User: A tryptophan stands out among the leucines and arginines of the site on this target, an HTH cro/C1-type domain-containing protein. What suits such a surface?

Target: MAHDPARGRRIRQAISQRKIRKVHALAAELNVSVAAVSRWQNGGHTSLESVSALARVLDVSLDWLLLGRGTIDWHRDSTISATELQWVLALRSRPATIRSRLLDLLEAIPPEQSLR

Starting binder: SAALRRELRAIEREGAEEIAYLDGLPDEAQIDRELAAYLENLLRRARATAAAGGPAIRRTLRRIIISIVRQILDLMRRVERRR

Predicted structure:
């Protein structure tokens, strides 16, 4: 990835917000040099693999870290809960008739905006 | 519209009772058959109630149907875990 000062600022912000006191420890966790981490903090060249590992270790949104999209914690703001995921998986295992009738039922009630 | 409000309370109560009944069945195929039949009947009742009711009735119906759907999804999750 090319030089990107805004990405460098987000990397510094992530390190600060996750209260990383020792950059050496972060570098060791990532299995990279301290110089590499310093380079990234200044917007220097990096790889998608390195930024992905950094996002995982710092527990920050990859979309935000790479692109500035959303917030640092956006990955924590899931649109599907663990419970909802289990419902989706359970629904897949039922006969198509069950899925079809559940859909028909939800379509029979008007959207909240049309309740006047 | 006392009649419609009585129907809404019946739909809600009978939904909870049906789910408890289905949860007690050991045969997954029977659960599927009876749930499908229940949903078909519920759909008929929901459509009739929505057509007959004004905005307040339709809002209550929406709340009840969503609640029943959530309970059915939880039942399906429990059935899946039996495997």
């Amino acid at each position: 990835m090319a030089h990107d000062p805004a990405r460098g600022r987000r990397i510094r912000q992530a390190i600060s917000q996750r209260k990383i006191r020792k950059v050496h420890a972060l570098a060791a966790e990532l299995n990279v040099s301290v110089a590499a981490v310093s380079r990234w903090q200044n917007g220097g060249h990096t790889s998608l693999e390195s930024v992905s590992a950094l996002a995982r270790v710092l527990d920050v949104s990859l979309d935000w870290l790479l692109l500035g999209r959303g917030t640092i914690d956006w990955h924590r703001d899931s649109t599907i809960s663990a419970t909802e995921l289990q419902w989706v998986l359970a629904l897949r295992s039922r006969p198509a008739t069950i899925r079809s009738r559940l859909l028909d039922l939800l379509e029979a009630i008007p959207p909240e905006q049309s309740l006047r | 519209s006392a009649a419609l409000r009585r129907e809404l309370r019946a739909i809600e109560r009978e939904g909870a009772e049906e789910i408890a009944y289905l949860d007690g069945l050991p045969d997954e195929a029977q659960i599927d058959r009876e749930l499908a039949a229940y949903l078909e009947n519920l759909l008929r009742r929901a459509r009739a109630t929505a057509a007959a009711g004004g905005p307040a009735i339709r809002r209550t119906l929406r709340r009840i149907i969503i609640s029943i759907v959530r309970q059915i999804l939880d039942l399906m999750r429990r059935v899946e875990r039996r495997r």

Advisor: Every structure and binding outcome here is a computed prediction, with nothing measured experimentally. Each trial alters the template, meaning the best design so far. The minibinder has 83 residues, so higher numbers always belong to the target.

User: How would R77V change engagement with the target?

Advisor: It strengthens predicted engagement and becomes the template. On binder helix 3, valine rests against target Q86 and W87 just as arginine does, suggesting that a compact nonpolar group suffices. Elsewhere, binder V69 reaches L106, while E80 loses its salt bridge to R94.

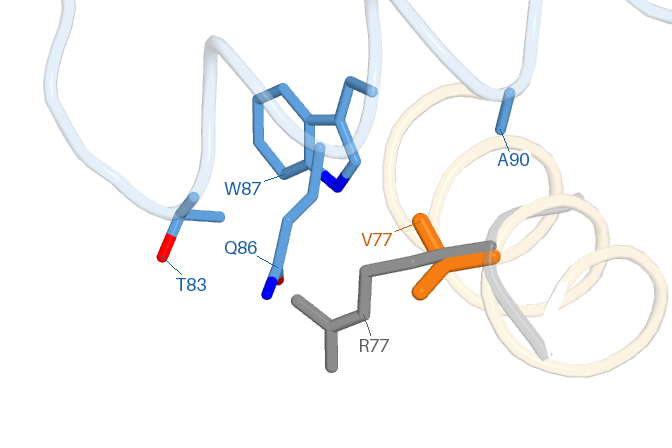
R77V is shown with the old side chain gray, the new one orange, and target residues, including Q86 and W87, blue. Only one of the repeated predictions is pictured each time, with dashes for its possible hydrogen bonds; the text counts only contacts that most of the models share.

User: Does the variant with A36D and I72Y outperform the template?

Advisor: No, it is predicted to underperform. On helix 2, D36 trades a backbone hydrogen bond to target R101 for a salt bridge. On helix 3, Y72 loses isoleucine's contact with L102, and binder L39 also leaves I98. Lost nonpolar packing may outweigh the new charge pair.

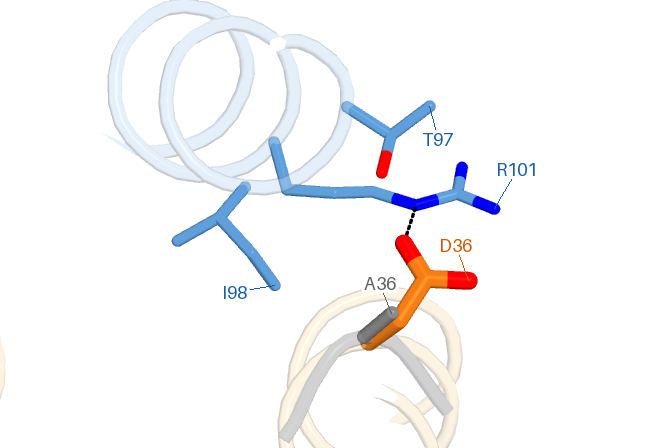
A36D is shown with target T97, I98 and R101.

User: Do L42W and R47I compromise binding?

Advisor: Yes, modelled binding suffers. Both sit on helix 2, where W42 meets target L105 as leucine does, and I47 grazes A108 without arginine's faint contact with D104. The A36 bond to R101 and the L39 contact with I98 disappear, perhaps because tryptophan crowds the helix.

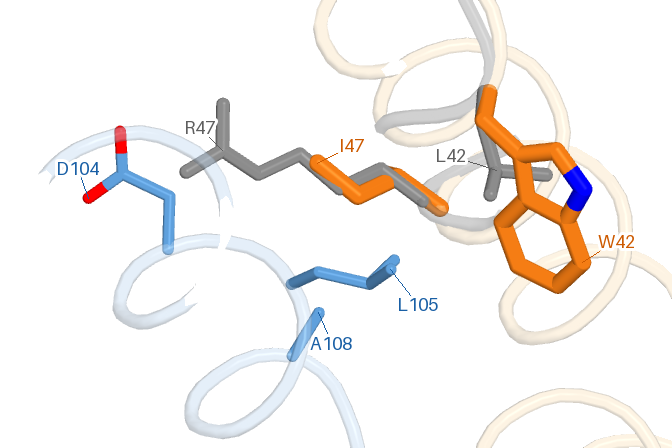
L42W and R47I are shown with target D104, L105 and A108.

User: Rate L43T with A50W as positive, negative or null for affinity.

Advisor: Positive, by prediction, and both carry forward. On helix 2, T43 keeps leucine's contacts with target D104 and L105. Where alanine only brushes I109, W50 lies against I109, P110 and L115. That broader cover plausibly offsets contacts lost at I98, R101 and L106, though neither substitution is tested alone.

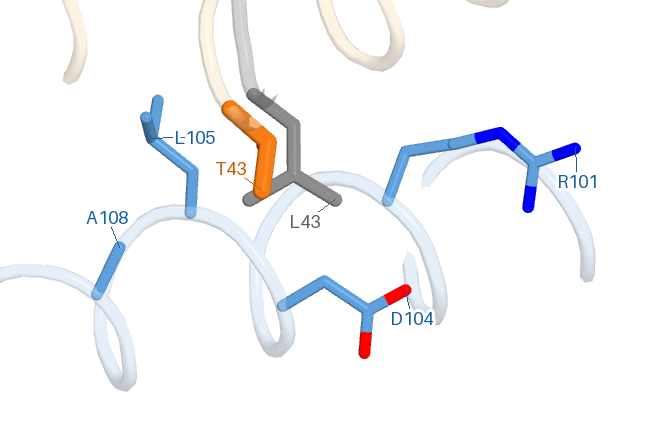
L43T is shown with target R101, D104, L105 and A108.

User: What does W50R do to engagement?

Advisor: Predicted engagement is about unchanged, so W50 stays. Arginine gives up target L115 but still covers I109 and P110, and hydrogen-bonds to the backbone of A108 and I109. Binder R62 and I66 also gain contacts, which may help compensate for the missing ring.

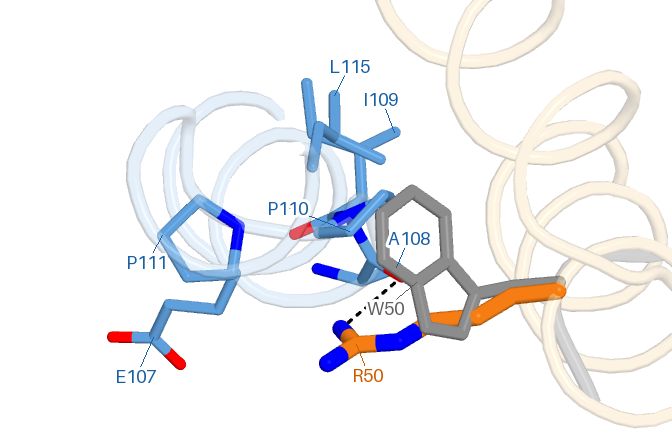
W50R is shown with target A108, I109, P110 and L115.

User: Does I19V outperform the template?

Advisor: No, computed performance is on par. Neither side chain makes lasting target contact from this helix 1 position, which probably explains the indifference.

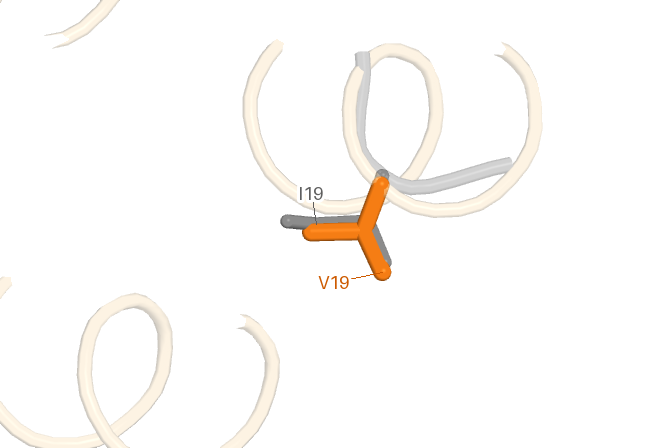
I19V is shown, with no target residue near enough to draw.

User: Do E40R and R81E compromise binding?

Advisor: No, predicted binding roughly matches the template's. On helix 2, E40 hardly reaches target R101, whereas R40 lies against it, and A36 regains its backbone bond there. Repulsion between the arginines may cancel those gains. Position 81, on helix 3, only skims Q86 either way.

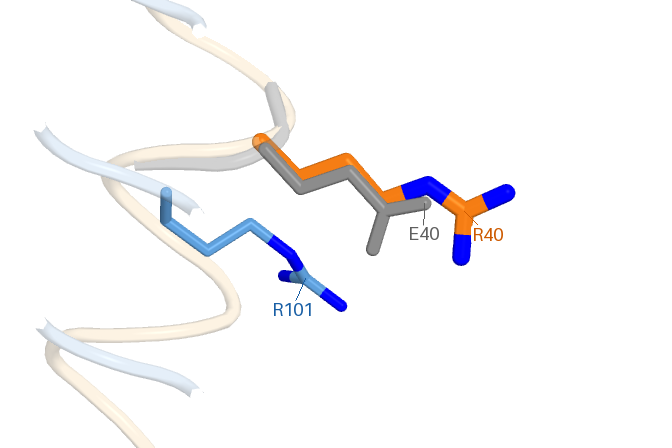
E40R is shown with target R101.

User: How do M76L and E80L rate for affinity?

Advisor: Positive in the prediction, and both join the template. On helix 3, L76 keeps methionine's contact with target R94 but leaves L91, which binder L73 picks up. L80 exchanges a hydrogen bond to S93 for packing against L89, and binder E28 settles against R94. The pair may give a better nonpolar fit.

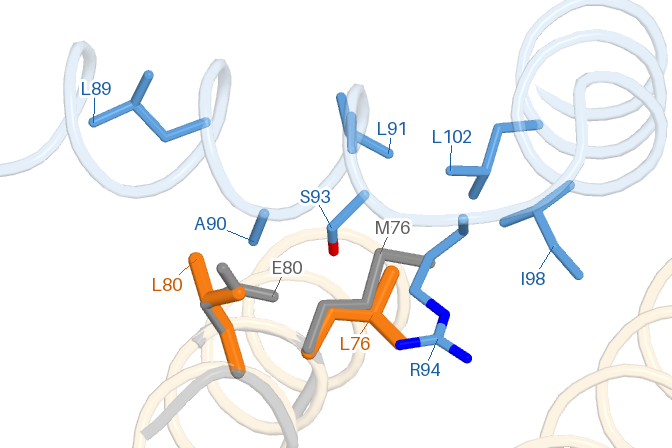
M76L and E80L are shown with target L89, L91, S93 and R94.

User: How would L80R with R83P change engagement?

Advisor: Modelled engagement stays about level, and neither is kept. R80 still touches target L89 and adds A90, so its long carbon chain may stand in for leucine. At the binder's tail, P83 removes a positive charge near R94, without evident net benefit.

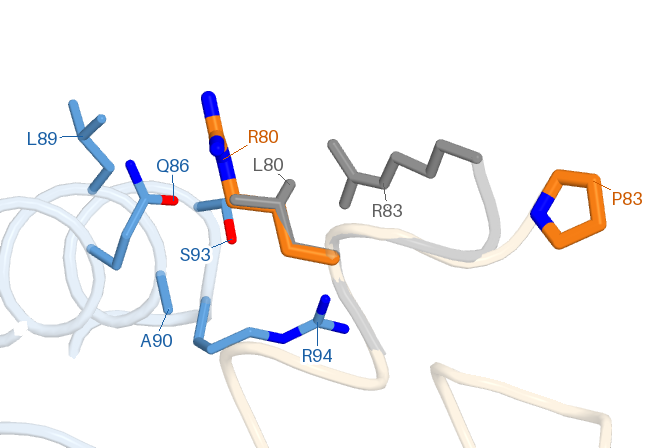
L80R and R83P are shown with target L89, A90 and R94.

User: Does L73F with L76F outperform the template?

Advisor: No, it is expected to bind less well. F73 adds target L102 to leucine's W87 and L91, while F76 spreads beyond R94 to A90, L91, I98 and L102. However, binder E28, V69 and L80 lose packing, suggesting that the rings displace their neighbours.

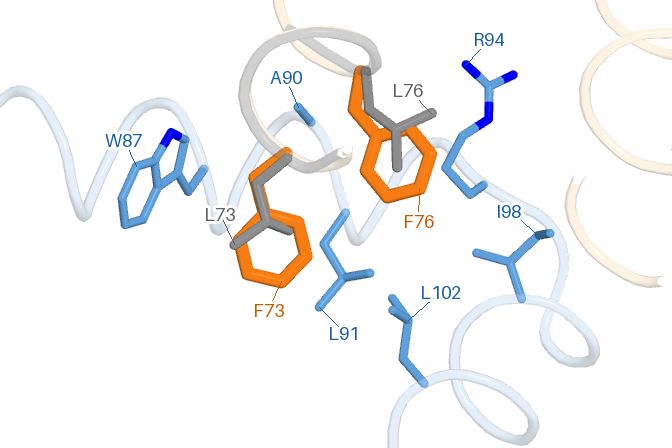
L73F and L76F are shown with target W87, L91, R94 and L102.

User: Does R70E compromise binding?

Advisor: No, the prediction is about even. Both side chains lean on target W87 from helix 3, so charge seems unimportant here.

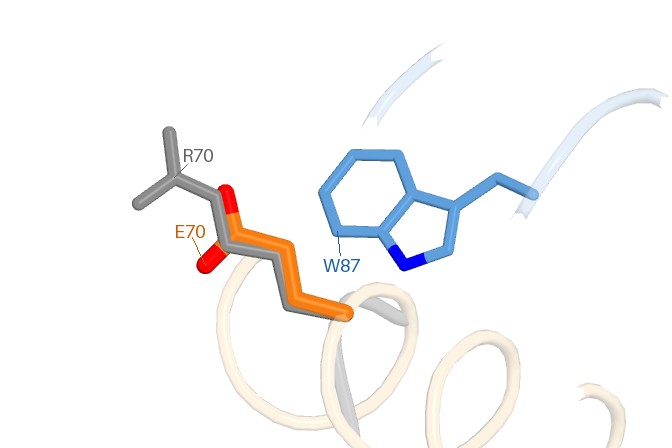
R70E is shown with target W87.

User: Rate E40R with R81E on the present template.

Advisor: Most likely null for predicted affinity. R40 again turns a glancing contact with target R101 into a closer one between like charges, and position 81 remains at the fringe of Q86.

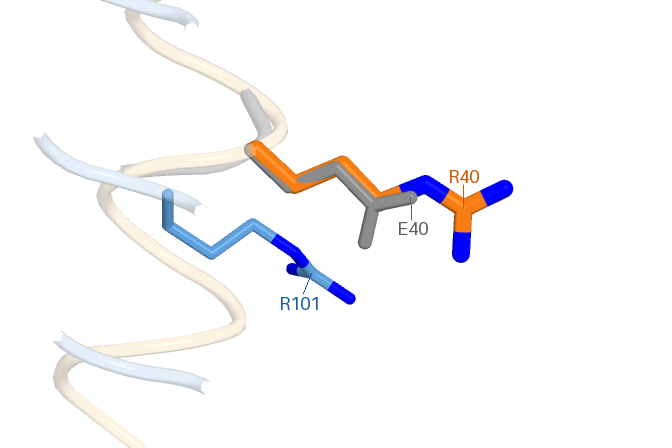
E40R is shown beside target R101.

User: How would V69L and L76N affect engagement?

Advisor: They weaken computed engagement. On helix 3, position 69 shifts from target L102 to L105 and L106. N76 still meets R94, and binder R81 gains a hydrogen bond to Q86. Leaving L102 could be costly, as could placing a polar amide in largely nonpolar surroundings.

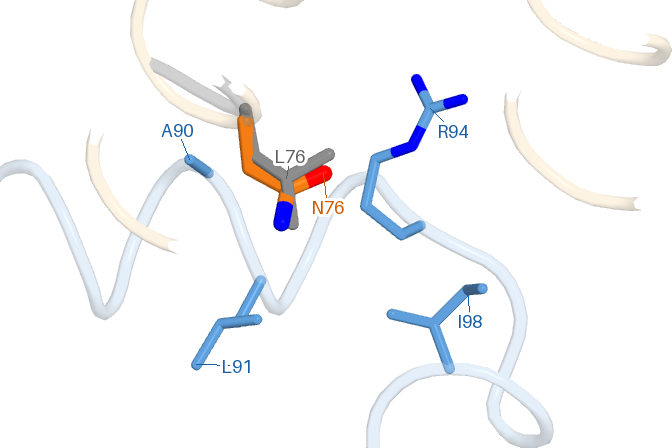
L76N is shown with target A90, L91, R94 and I98.

User: Does R62A with R81I outperform the template?

Advisor: No, they are predicted to be on par. On helix 3, A62 still touches target I109 but loses arginine's hydrogen bond to its backbone, and I81 drops a faint contact with Q86. Neither interaction appears essential.

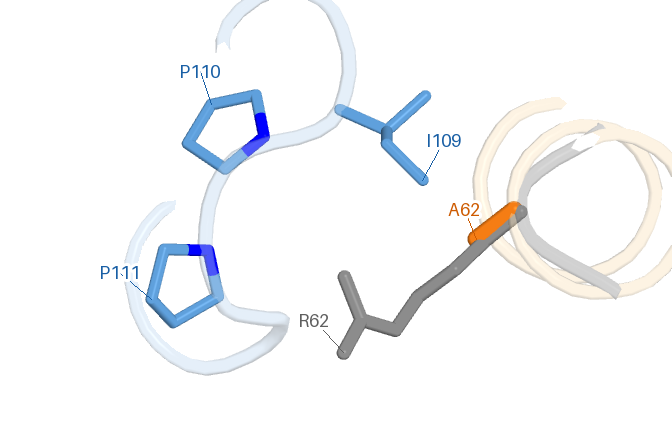
R62A is shown with target I109, P110 and P111.

User: Do T43H and L73Y compromise binding?

Advisor: Yes, predicted binding falls. H43 keeps target D104 but loses L105, while Y73 adds L102 to W87 and L91. Binder A36 and E40 gain contact with R101, but E28 and R47 lose packing against R94 and A108. Either uncovering L105 or crowding position 73 could be responsible.

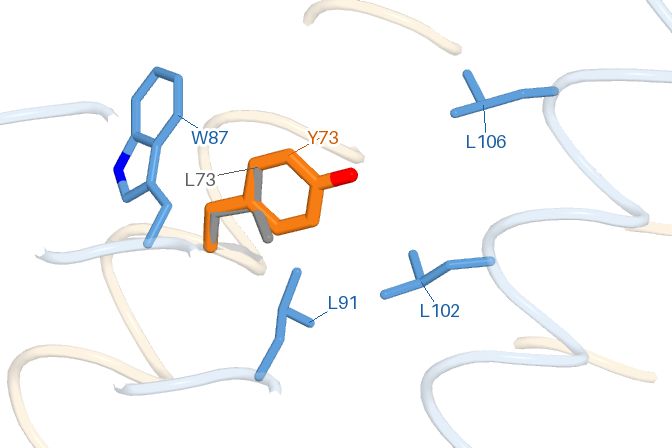
L73Y is shown with target W87, L91, L102 and L106.

User: Rate D32P with E40L for affinity.

Advisor: Negative, as modelled. P32 keeps aspartate's contact with target P95 but loses its salt bridge to R94, and E28 packing there also goes. L40 sits more closely against R101 than glutamate does. The lost bridge, or proline's strain on helix 2, is a plausible cause.

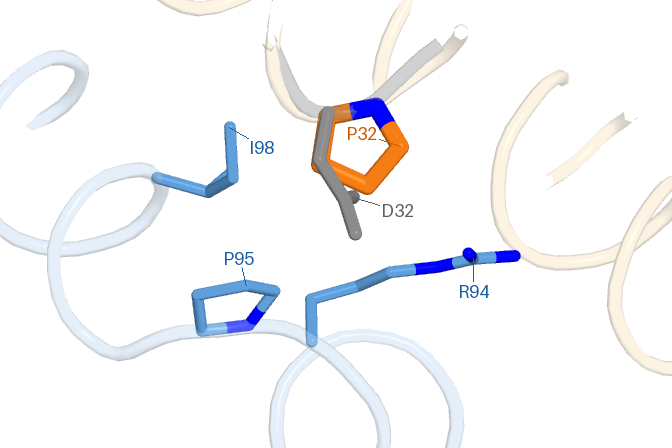
D32P is shown with target R94, P95 and I98.

User: How would R47D with W50Y change engagement?

Advisor: Expected engagement is about the same. D47 only grazes target A108, where arginine rests against it, and Y50 keeps P110 but loses I109. The contacts do not explain why these losses are tolerated.

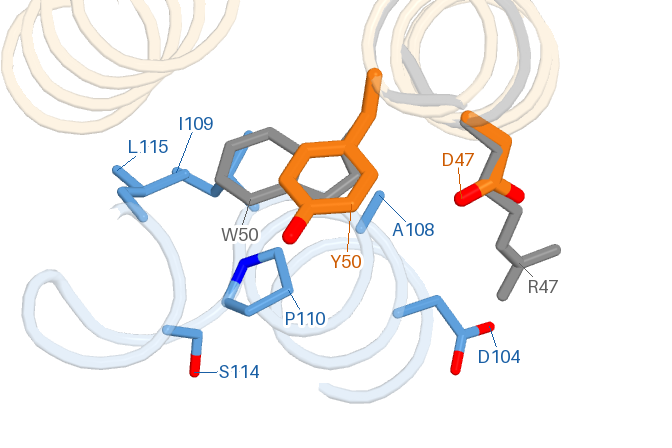
R47D and W50Y are shown with target A108, I109 and P110.

User: Which design is best overall?

Advisor: The one carrying L43T, A50W, M76L, R77V and E80L. It is predicted to bind far better than the start, with a confidently modelled interface.

Final binder: SAALRRELRAIEREGAEEIAYLDGLPDEAQIDRELAAYLENLTRRARATWAAGGPAIRRTLRRIIISIVRQILDLLVRVLRRR

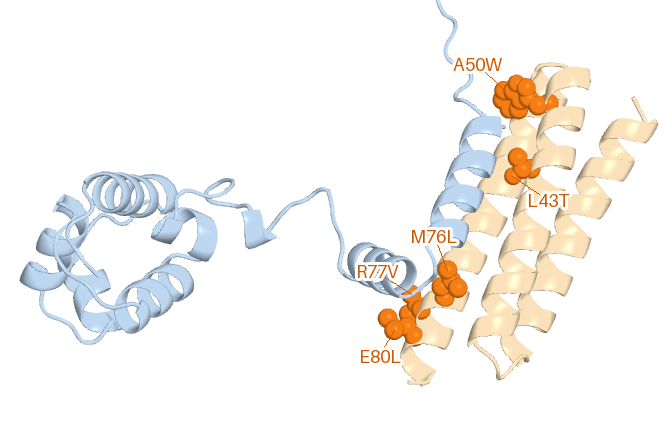
The final complex shows the target in pale blue and the binder in pale orange, with side chains that differ from the start as orange spheres.

User: What does this target want from a binder?

Advisor: The predictions favor two helices presenting moderately sized nonpolar side chains. Binder L35, L39, L42, I65 and V69 cover target I98, L102, L105 and I109, with T43 also against L105. Binder L73, L76, V77 and L80 cover the stretch from Q86 to R94. Around this core, acidic E28 and D32 pair with target R94, and D74 hydrogen-bonds to W87.

They also favor a side chain at binder position 50 large enough to reach target P110, whether tryptophan, arginine or tyrosine. Positions 40, 62, 70 and 81 appear tolerant of charge changes.

They disfavor aromatic rings at binder positions 42, 43, 72, 73 and 76, asparagine at 76 and proline at 32, although each warning comes from paired substitutions. A larger side chain seems useful at the rim, while in the core its extra contacts can come at its neighbours' expense.